Client: A phenylalanine on a target helix lies between my nanobody's CDR2 and CDR3. The target is a MerR family transcriptional regulator from Actinocatenispora, possibly one domain of it.

Target sequence: MTELLDIAEVARRSGVSASALRFYERKGLLEADARHGLRRAYRPEVLARLARIRAAQTAGFTLRQIAEILADRPADAALRRLLRDQATTIDAQIERLTEIRDGLRHATTCRHQPLSTCPHFLAAGTDAHR

Starting nanobody, numbered sequentially: QVQLVESGGGLVQAGGSLRLSCAASGRTFNINGMGWFRQAPGKEREFVAVVDWGQDFIDYAHSVKGRFTISRDNAKNTVYLQMNSLKPEDTAVYYCAVTLIGGFLGQFDYWGQGTQVTVSS

The predicted pose of the binder on its target:
């Protein structure tokens, strides 16, 4: 027997508002179980689907691209290229965050006072003010 | 951490047009959805239109479909609302809203102060 979740329970467990759930359902990114009449009911797998949508948005994909990524069909060469290109973009972000983390770790042993005089302390962030 | 400034409101005769703009500033690099809401006196705020950052997902309230067009310029972090064939029922304060990239369209994280649109008969 499959447990079904009403829209309020999905919202509570996922952190996604009921209005957002209805919007994504209207756009074809979510599917309610239509067999339950006028009340929206969802299979528990909707929670995993929402998590995948959130991850894909955070990874920088558009909603159109997410629809293609999550489509129930095999990935083609164009989709694989899209994924590979975004992974490369994320590699650059990882390198940037690594530099920031290393600078923070340096600051825990840095002799400069105040820390703002340290050439390695959050130096990457100073470029945003040019 | 995102500031929104609406402009372009005003008084217009029925059948006329206005173009609203809303510029986002501050920490704008993670904006996903931009949209417009409106609130008439004595009524609850209602959805008008939304567009995602890819500009492939656009939605309108039924009451404005065919008359209003949402668009955005991602380079300027600005969303527009072209309002044609205005009716007195469109009189309201119009609010700009944004959803951050980790959020879902339909729930908005930041709101503007609003701009008044008044449509006279």
């Amino acid at each position: 027997m499959t447990e079904l979740l009403d829209i309020a329970e999905v919202a509570r467990r996922s952190g996604v508002s009921a209005s957002a759930l209805r919007f994504y359902e209207r756009k074809g990114l979510l599917e309610a179980d239509a067999r339950h009449g006028l009340r929206r009911a969802y299979r528990p797998e909707v929670l995993a689907r929402l998590a995948r949508i959130r991850a894909a948005q955070t990874a920088g994909f558009t909603l159109r691209q997410i629809a293609e990524i999550l489509a129930d069909r095999p990935a083609d060469a164009a989709l694989r290229r899209l994924l590979r290109d975004q992974a490369t973009t994320i590699d650059a972000q990882i390198e940037r965050l690594t530099e920031i983390r290393d600078g923070l770790r340096h600051a825990t042993t840095c002799r400069h006072q105040p820390l703002s005089t340290c050439p390695h302390f959050l130096a990457a962030g100073t470029d945003a003010h040019r | 951490q995102v500031q929104l400034v609406e402009s372009g409101g005003g008084l217009v005769q029925a059948g006329g047009s206005l173009r609203l703009s809303c510029a986002a500033s501050g920490r704008t690099f993670n904006i996903n959805g931009m949209g417009w809401f409106r609130q008439a006196p004595g009524k609850e705020r209602e959805f008008v239109a939304v567009v995602d950052w890819g500009q492939d997902f656009i939605d309108y309230a039924h009451s404005v479909k065919g008359r209003f067009t949402i668009s955005r310029d991602n380079a300027k972090n600005t969303v527009y609302l072209q309002m044609n064939s205005l009716k007195p029922e469109d009189t309201a304060v119009y609010y700009c809203a944004v959803t951050l990239i980790g959020g879902f369209l339909g729930q908005f994280d930041y709101w503007g102060q609003g701009t008044q649109v008044t449509v006279s008969s």

Consultant: That is target Phe23. Every structure and binding outcome here is computed, not measured. Binder Val50, Asp59 and Leu105 surround that ring, while binder Phe104 occupies a pocket of target Val16, Tyr24, Leu50, Ile53 and Arg54. Binder Asp56 and Asp59 form salt bridges with target Arg64 and Arg26, respectively. This design is our baseline until a variant beats it.

Client: Does D52N+F104Y impair binding?

Consultant: Yes, predicted binding is impaired, and the variant has no reliable placement. Binder Asp52, which hydrogen-bonds to the backbone of target Leu63, loses its charge, and Phe104 gains a hydroxyl that may suit its greasy pocket poorly. Either could be responsible.

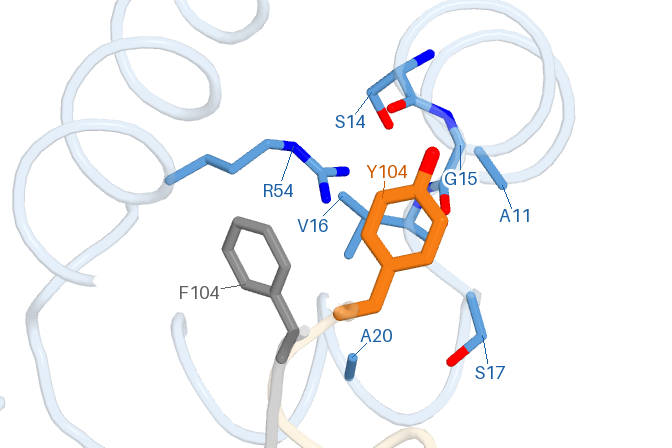
F104Y overlaid on the earlier pose near target Val16, Ala20 and Arg54, with the old side chain gray, the new orange and target residues blue. Throughout, dashed lines are the polar contacts of just the one model drawn; the text goes by what most predictions agree on, which may be fewer bonds.

Client: Would you expect V50T to help engagement?

Consultant: No, I expect it to hinder engagement, and the pose becomes uncertain. Threonine keeps valine's shape but swaps a methyl for a hydroxyl, probably a poor neighbor for target Phe23.

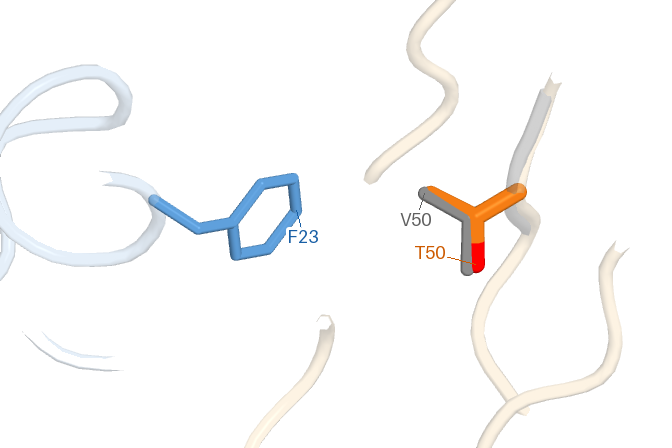
V50T overlaid on the earlier pose beside target Phe23.

Client: With G106M, is binding tightened or loosened?

Consultant: Tightened, by the look of the model. Binder Gly106 offers only a backbone hydrogen bond to target Ser19, whereas methionine lies against Ser19, Ala20 and Phe23. That added cover apparently outweighs losing binder Asp52's hydrogen bond. G106M joins the baseline.

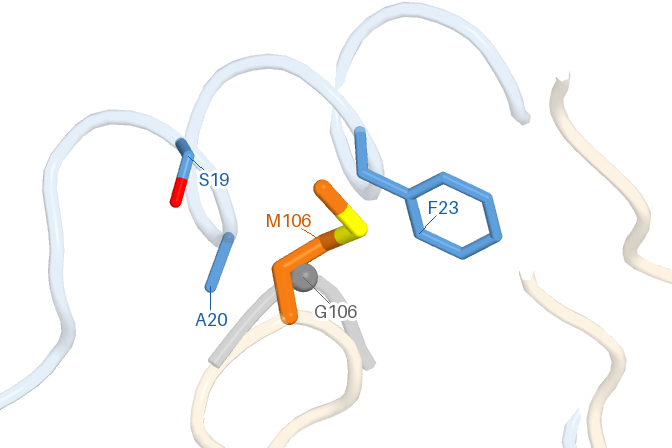
G106M with target Ser19, Ala20 and Phe23.

Client: How should F57T+I101M rank against the baseline?

Consultant: Below it, in predicted binding. Binder Phe57 spans target Phe23, Lys27, Leu29, Leu63 and Arg64; threonine reaches only Leu63. Binder Met101 gains a backbone hydrogen bond with target Thr58, while binder Ile58 loses its bond to target Lys27. The missing ring is a plausible cause, though not isolated.

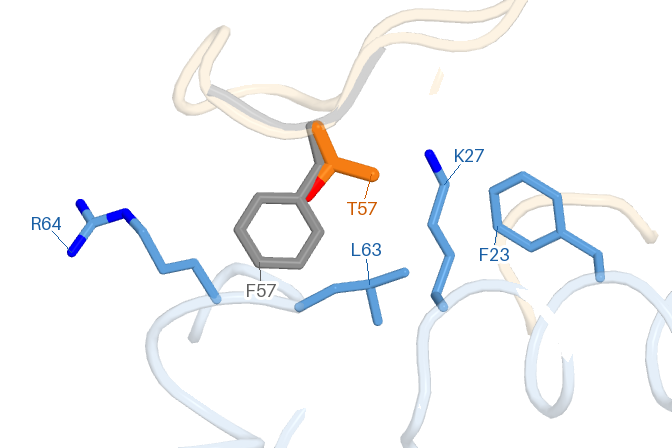
F57T near target Phe23, Lys27, Leu63 and Arg64, with the old binder overlaid on the new pose.

Client: Does D59E impair binding?

Consultant: No, modelled binding is left intact. The longer acid still touches target Phe23 and pairs with Arg26. With no clear gain, the baseline keeps Asp59.

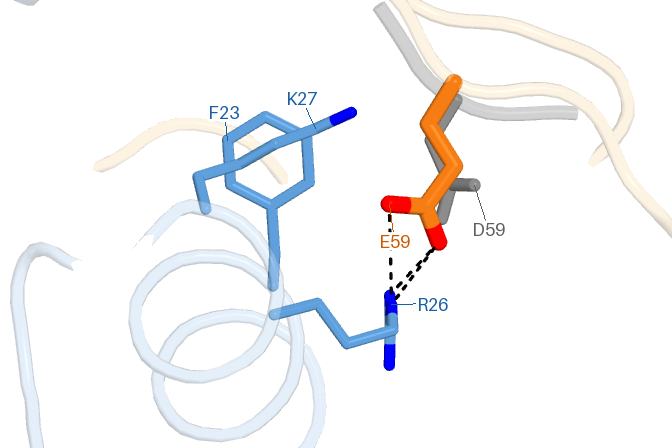
D59E with target Phe23, Arg26 and Lys27.

Client: Would you expect N30G+I101L to help?

Consultant: Yes, it is predicted to help, and both mutations enter the baseline. The contacts don't explain why: binder position 30 has no persistent contact either way, and Leu101, like isoleucine, only grazes target Gln57 and Thr58.

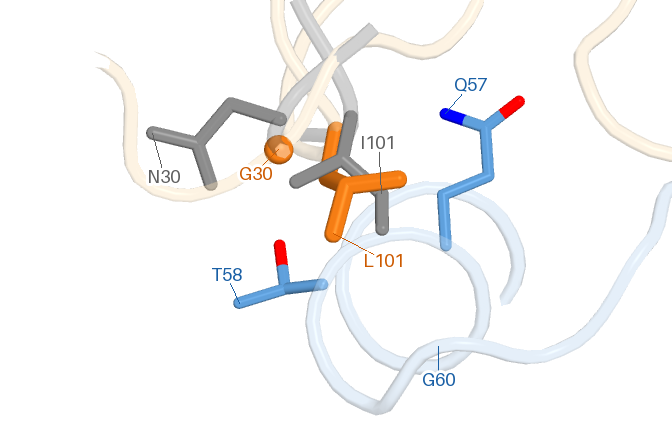
N30G+I101L with target Gln57, Thr58 and Gly60.

Client: Does G54A+L105I tighten or loosen binding?

Consultant: It tightens predicted binding, so both are carried forward. Binder Ala54 rests against target Thr62, which glycine only brushes. Binder Ile105 trades leucine's contact with target Leu63 for Tyr24, keeping the Phe23 contact and the backbone bond to Tyr24. Binder Asp59 also gains a salt bridge to target Lys27. A closer fit at either mutated site could contribute.

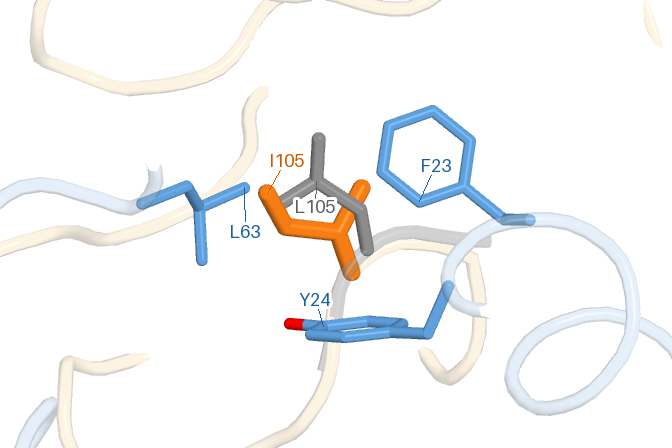
L105I with target Phe23, Tyr24 and Leu63.

Client: Where does V50T+D59E rank?

Consultant: Far below the baseline in the predictions. Binder Glu59 retains the salt bridges to target Arg26 and Lys27, but Thr50 loses valine's contact with target Phe23. Since D59E alone is neutral and V50T alone hurts, threonine is the likely cause.

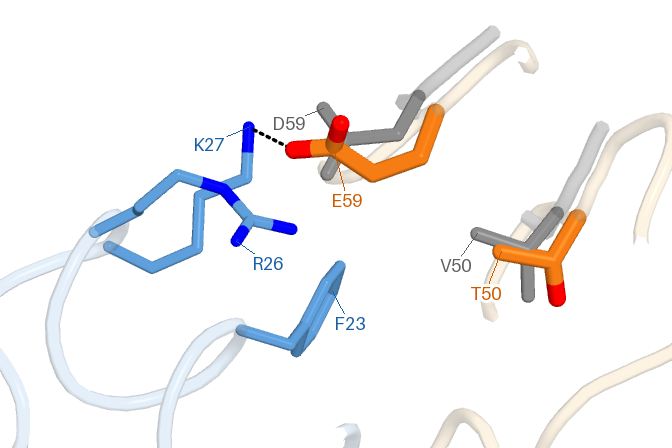
V50T+D59E with target Phe23, Arg26 and Lys27.

Client: Does L101Y+F104L impair binding?

Consultant: Yes, predicted binding is severely impaired, with no dependable pose. Leucine may underfill the pocket that holds binder Phe104, or tyrosine may be too bulky at 101, where leucine skims the target.

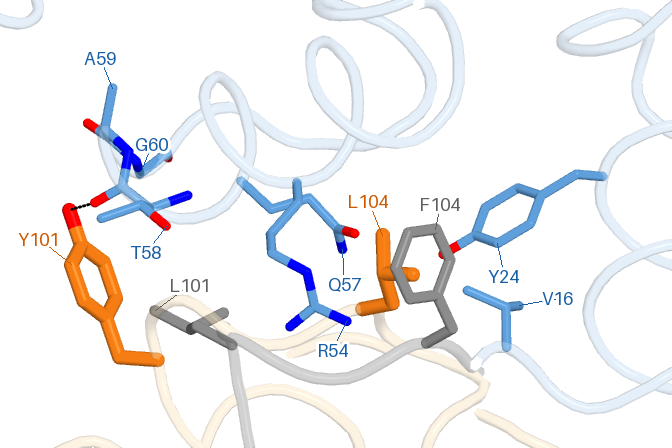
L101Y+F104L with target Val16, Tyr24, Arg54, Gln57 and Thr58.

Client: Would you expect L101I+I105L to help?

Consultant: No, I expect these reversions to hinder engagement. Local contacts change little, but the binder loses Asn32's hydrogen bond to target Gln57 and Asp59's bridge to target Lys27. Side-chain branching may influence how the loops settle.

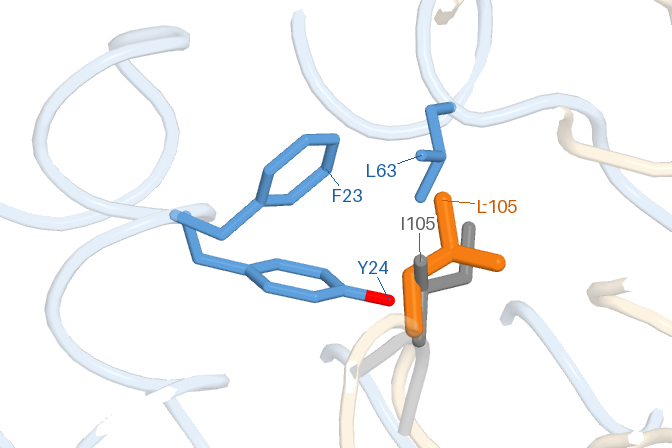
I105L with target Phe23, Tyr24 and Leu63.

Client: With A54G+L101P, is binding tightened or loosened?

Consultant: Seemingly neither, as modelled, so the baseline stands. Binder Gly54 eases off target Thr62, and Pro101 gives up leucine's faint contacts. Neither original side chain looks essential, which hints that L105I matters more than G54A in their earlier pairing.

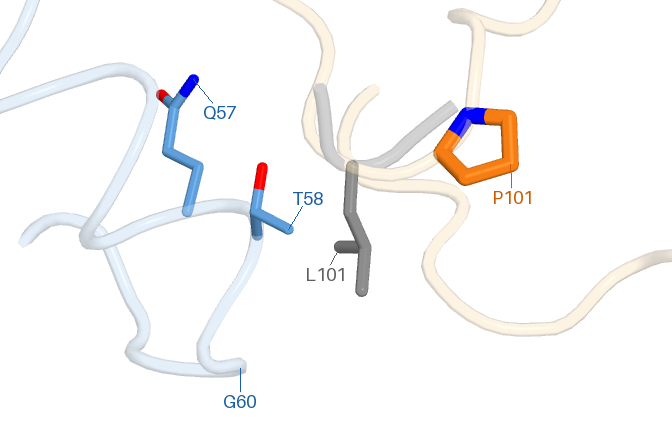
L101P with target Gln57, Thr58 and Gly60.

Client: How should V50I+G102S rank?

Consultant: Far below the baseline in computed binding, without a trustworthy placement. Isoleucine may crowd target Phe23, or serine may distort the turn where binder Gly102's backbone hydrogen-bonds to target Arg54.

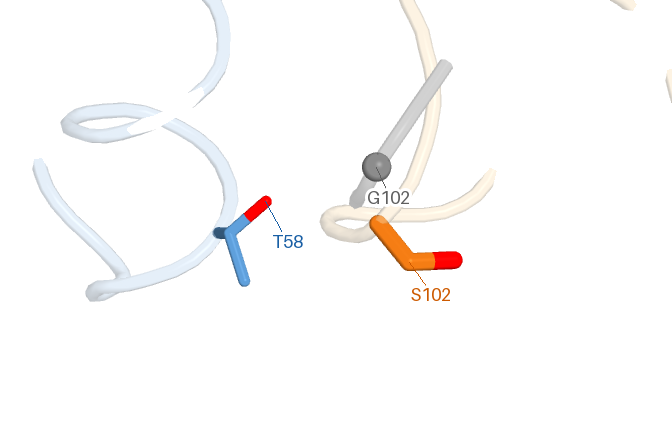
G102S with target Thr58.

Client: Does D59S+G103R impair binding?

Consultant: Yes, the predicted loss is large, and the pose is unresolved. Serine cannot replace binder Asp59's salt bridges. Arginine adds bulk and positive charge near target Arg54, where binder Gly103's backbone bonds to target Gln57. Both could hurt.

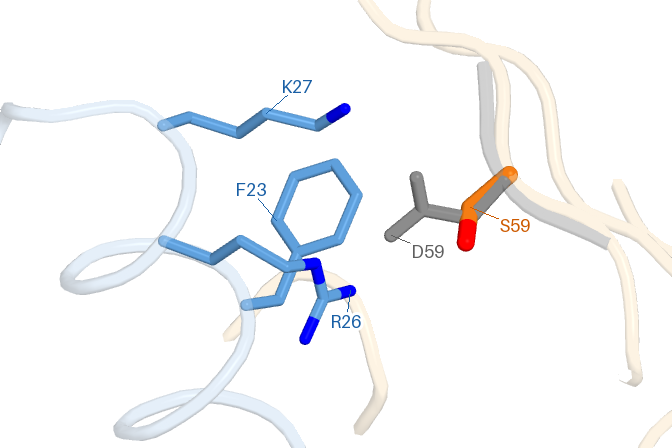
D59S overlaid on the earlier pose near target Phe23, Arg26 and Lys27.

Client: Would you expect L101R+G102Q to help?

Consultant: No, I expect it to hinder engagement greatly. No clear pose emerges, so I can only infer that target Arg54 repels the arginine, or that glutamine disrupts binder Gly102's backbone bond to that residue.

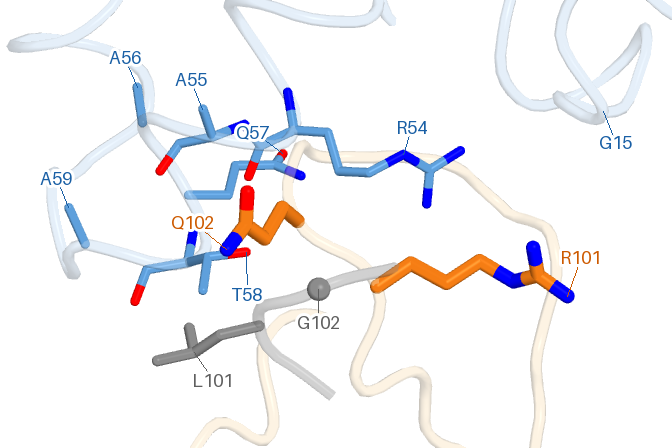
L101R+G102Q overlaid on the earlier pose near target Arg54, Gln57 and Thr58.

Client: Is binding tightened or loosened with D56G+F104L?

Consultant: Much loosened, by the look of the prediction, which finds no convincing arrangement. Glycine removes the charge that pairs with target Arg64, and leucine replaces the pocket-filling ring. Their effects can't be separated.

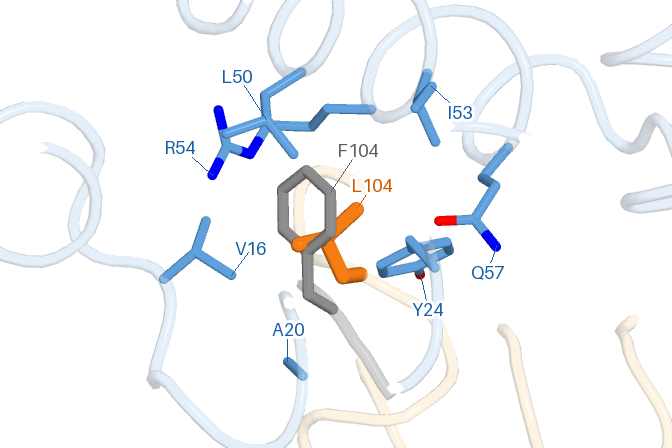
F104L with target Val16, Tyr24, Leu50, Ile53 and Arg54.

Client: Where does D56E+F104A rank?

Consultant: Far below the baseline in predicted binding, again with no settled pose. Glutamate keeps the charge that suits target Arg64, so suspicion falls on alanine leaving the pocket empty, although the longer acid may also fit poorly.

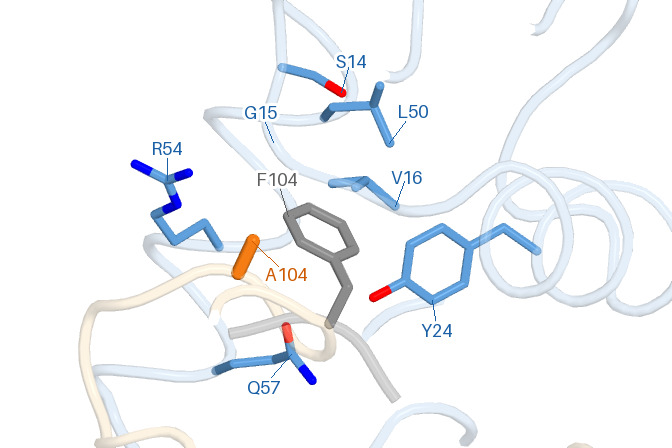
F104A with target Val16, Tyr24, Leu50 and Arg54.

Client: Which design comes out best overall?

Consultant: The one carrying N30G+G54A+I101L+L105I+G106M. Its predicted binding is far better than the start's, with moderate confidence in the interface.

Final sequence: QVQLVESGGGLVQAGGSLRLSCAASGRTFGINGMGWFRQAPGKEREFVAVVDWAQDFIDYAHSVKGRFTISRDNAKNTVYLQMNSLKPEDTAVYYCAVTLLGGFIMQFDYWGQGTQVTVSS

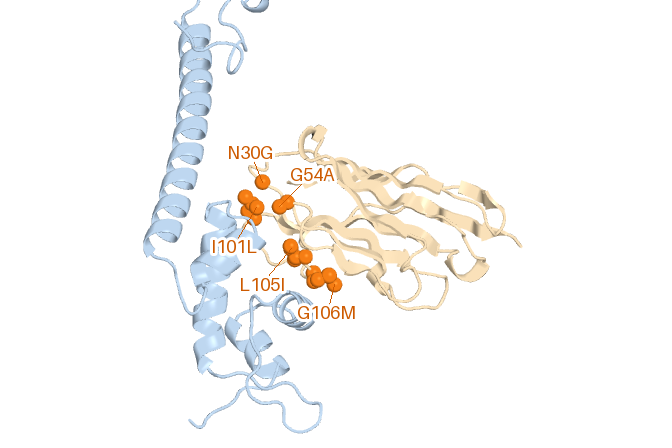
The final complex, with the target pale blue, the binder pale orange and side chains that differ from the start as orange spheres.

Client: So what does this target want from a binder?

Consultant: The predictions favor nonpolar side chains around target Phe23: binder Val50, Ile105 and Met106, with methionine the only gain traced to a single mutation. They favor keeping binder Phe104 in the pocket by target Tyr24, Phe57 against target Lys27 and Leu63, and glycines at binder 102 and 103, though each is changed only alongside another mutation.

Acids suit the target's basic residues: aspartate or glutamate at binder 59 for Arg26 and Lys27, and probably aspartate at binder 56 for Arg64. Binder 54 appears to tolerate glycine or alanine, and 101 leucine or proline.

The predictions argue against threonine at binder 50 and, less directly, against shrinking either phenylalanine, adding side chains at 102 or 103, removing those acids, or bringing arginine near target Arg54.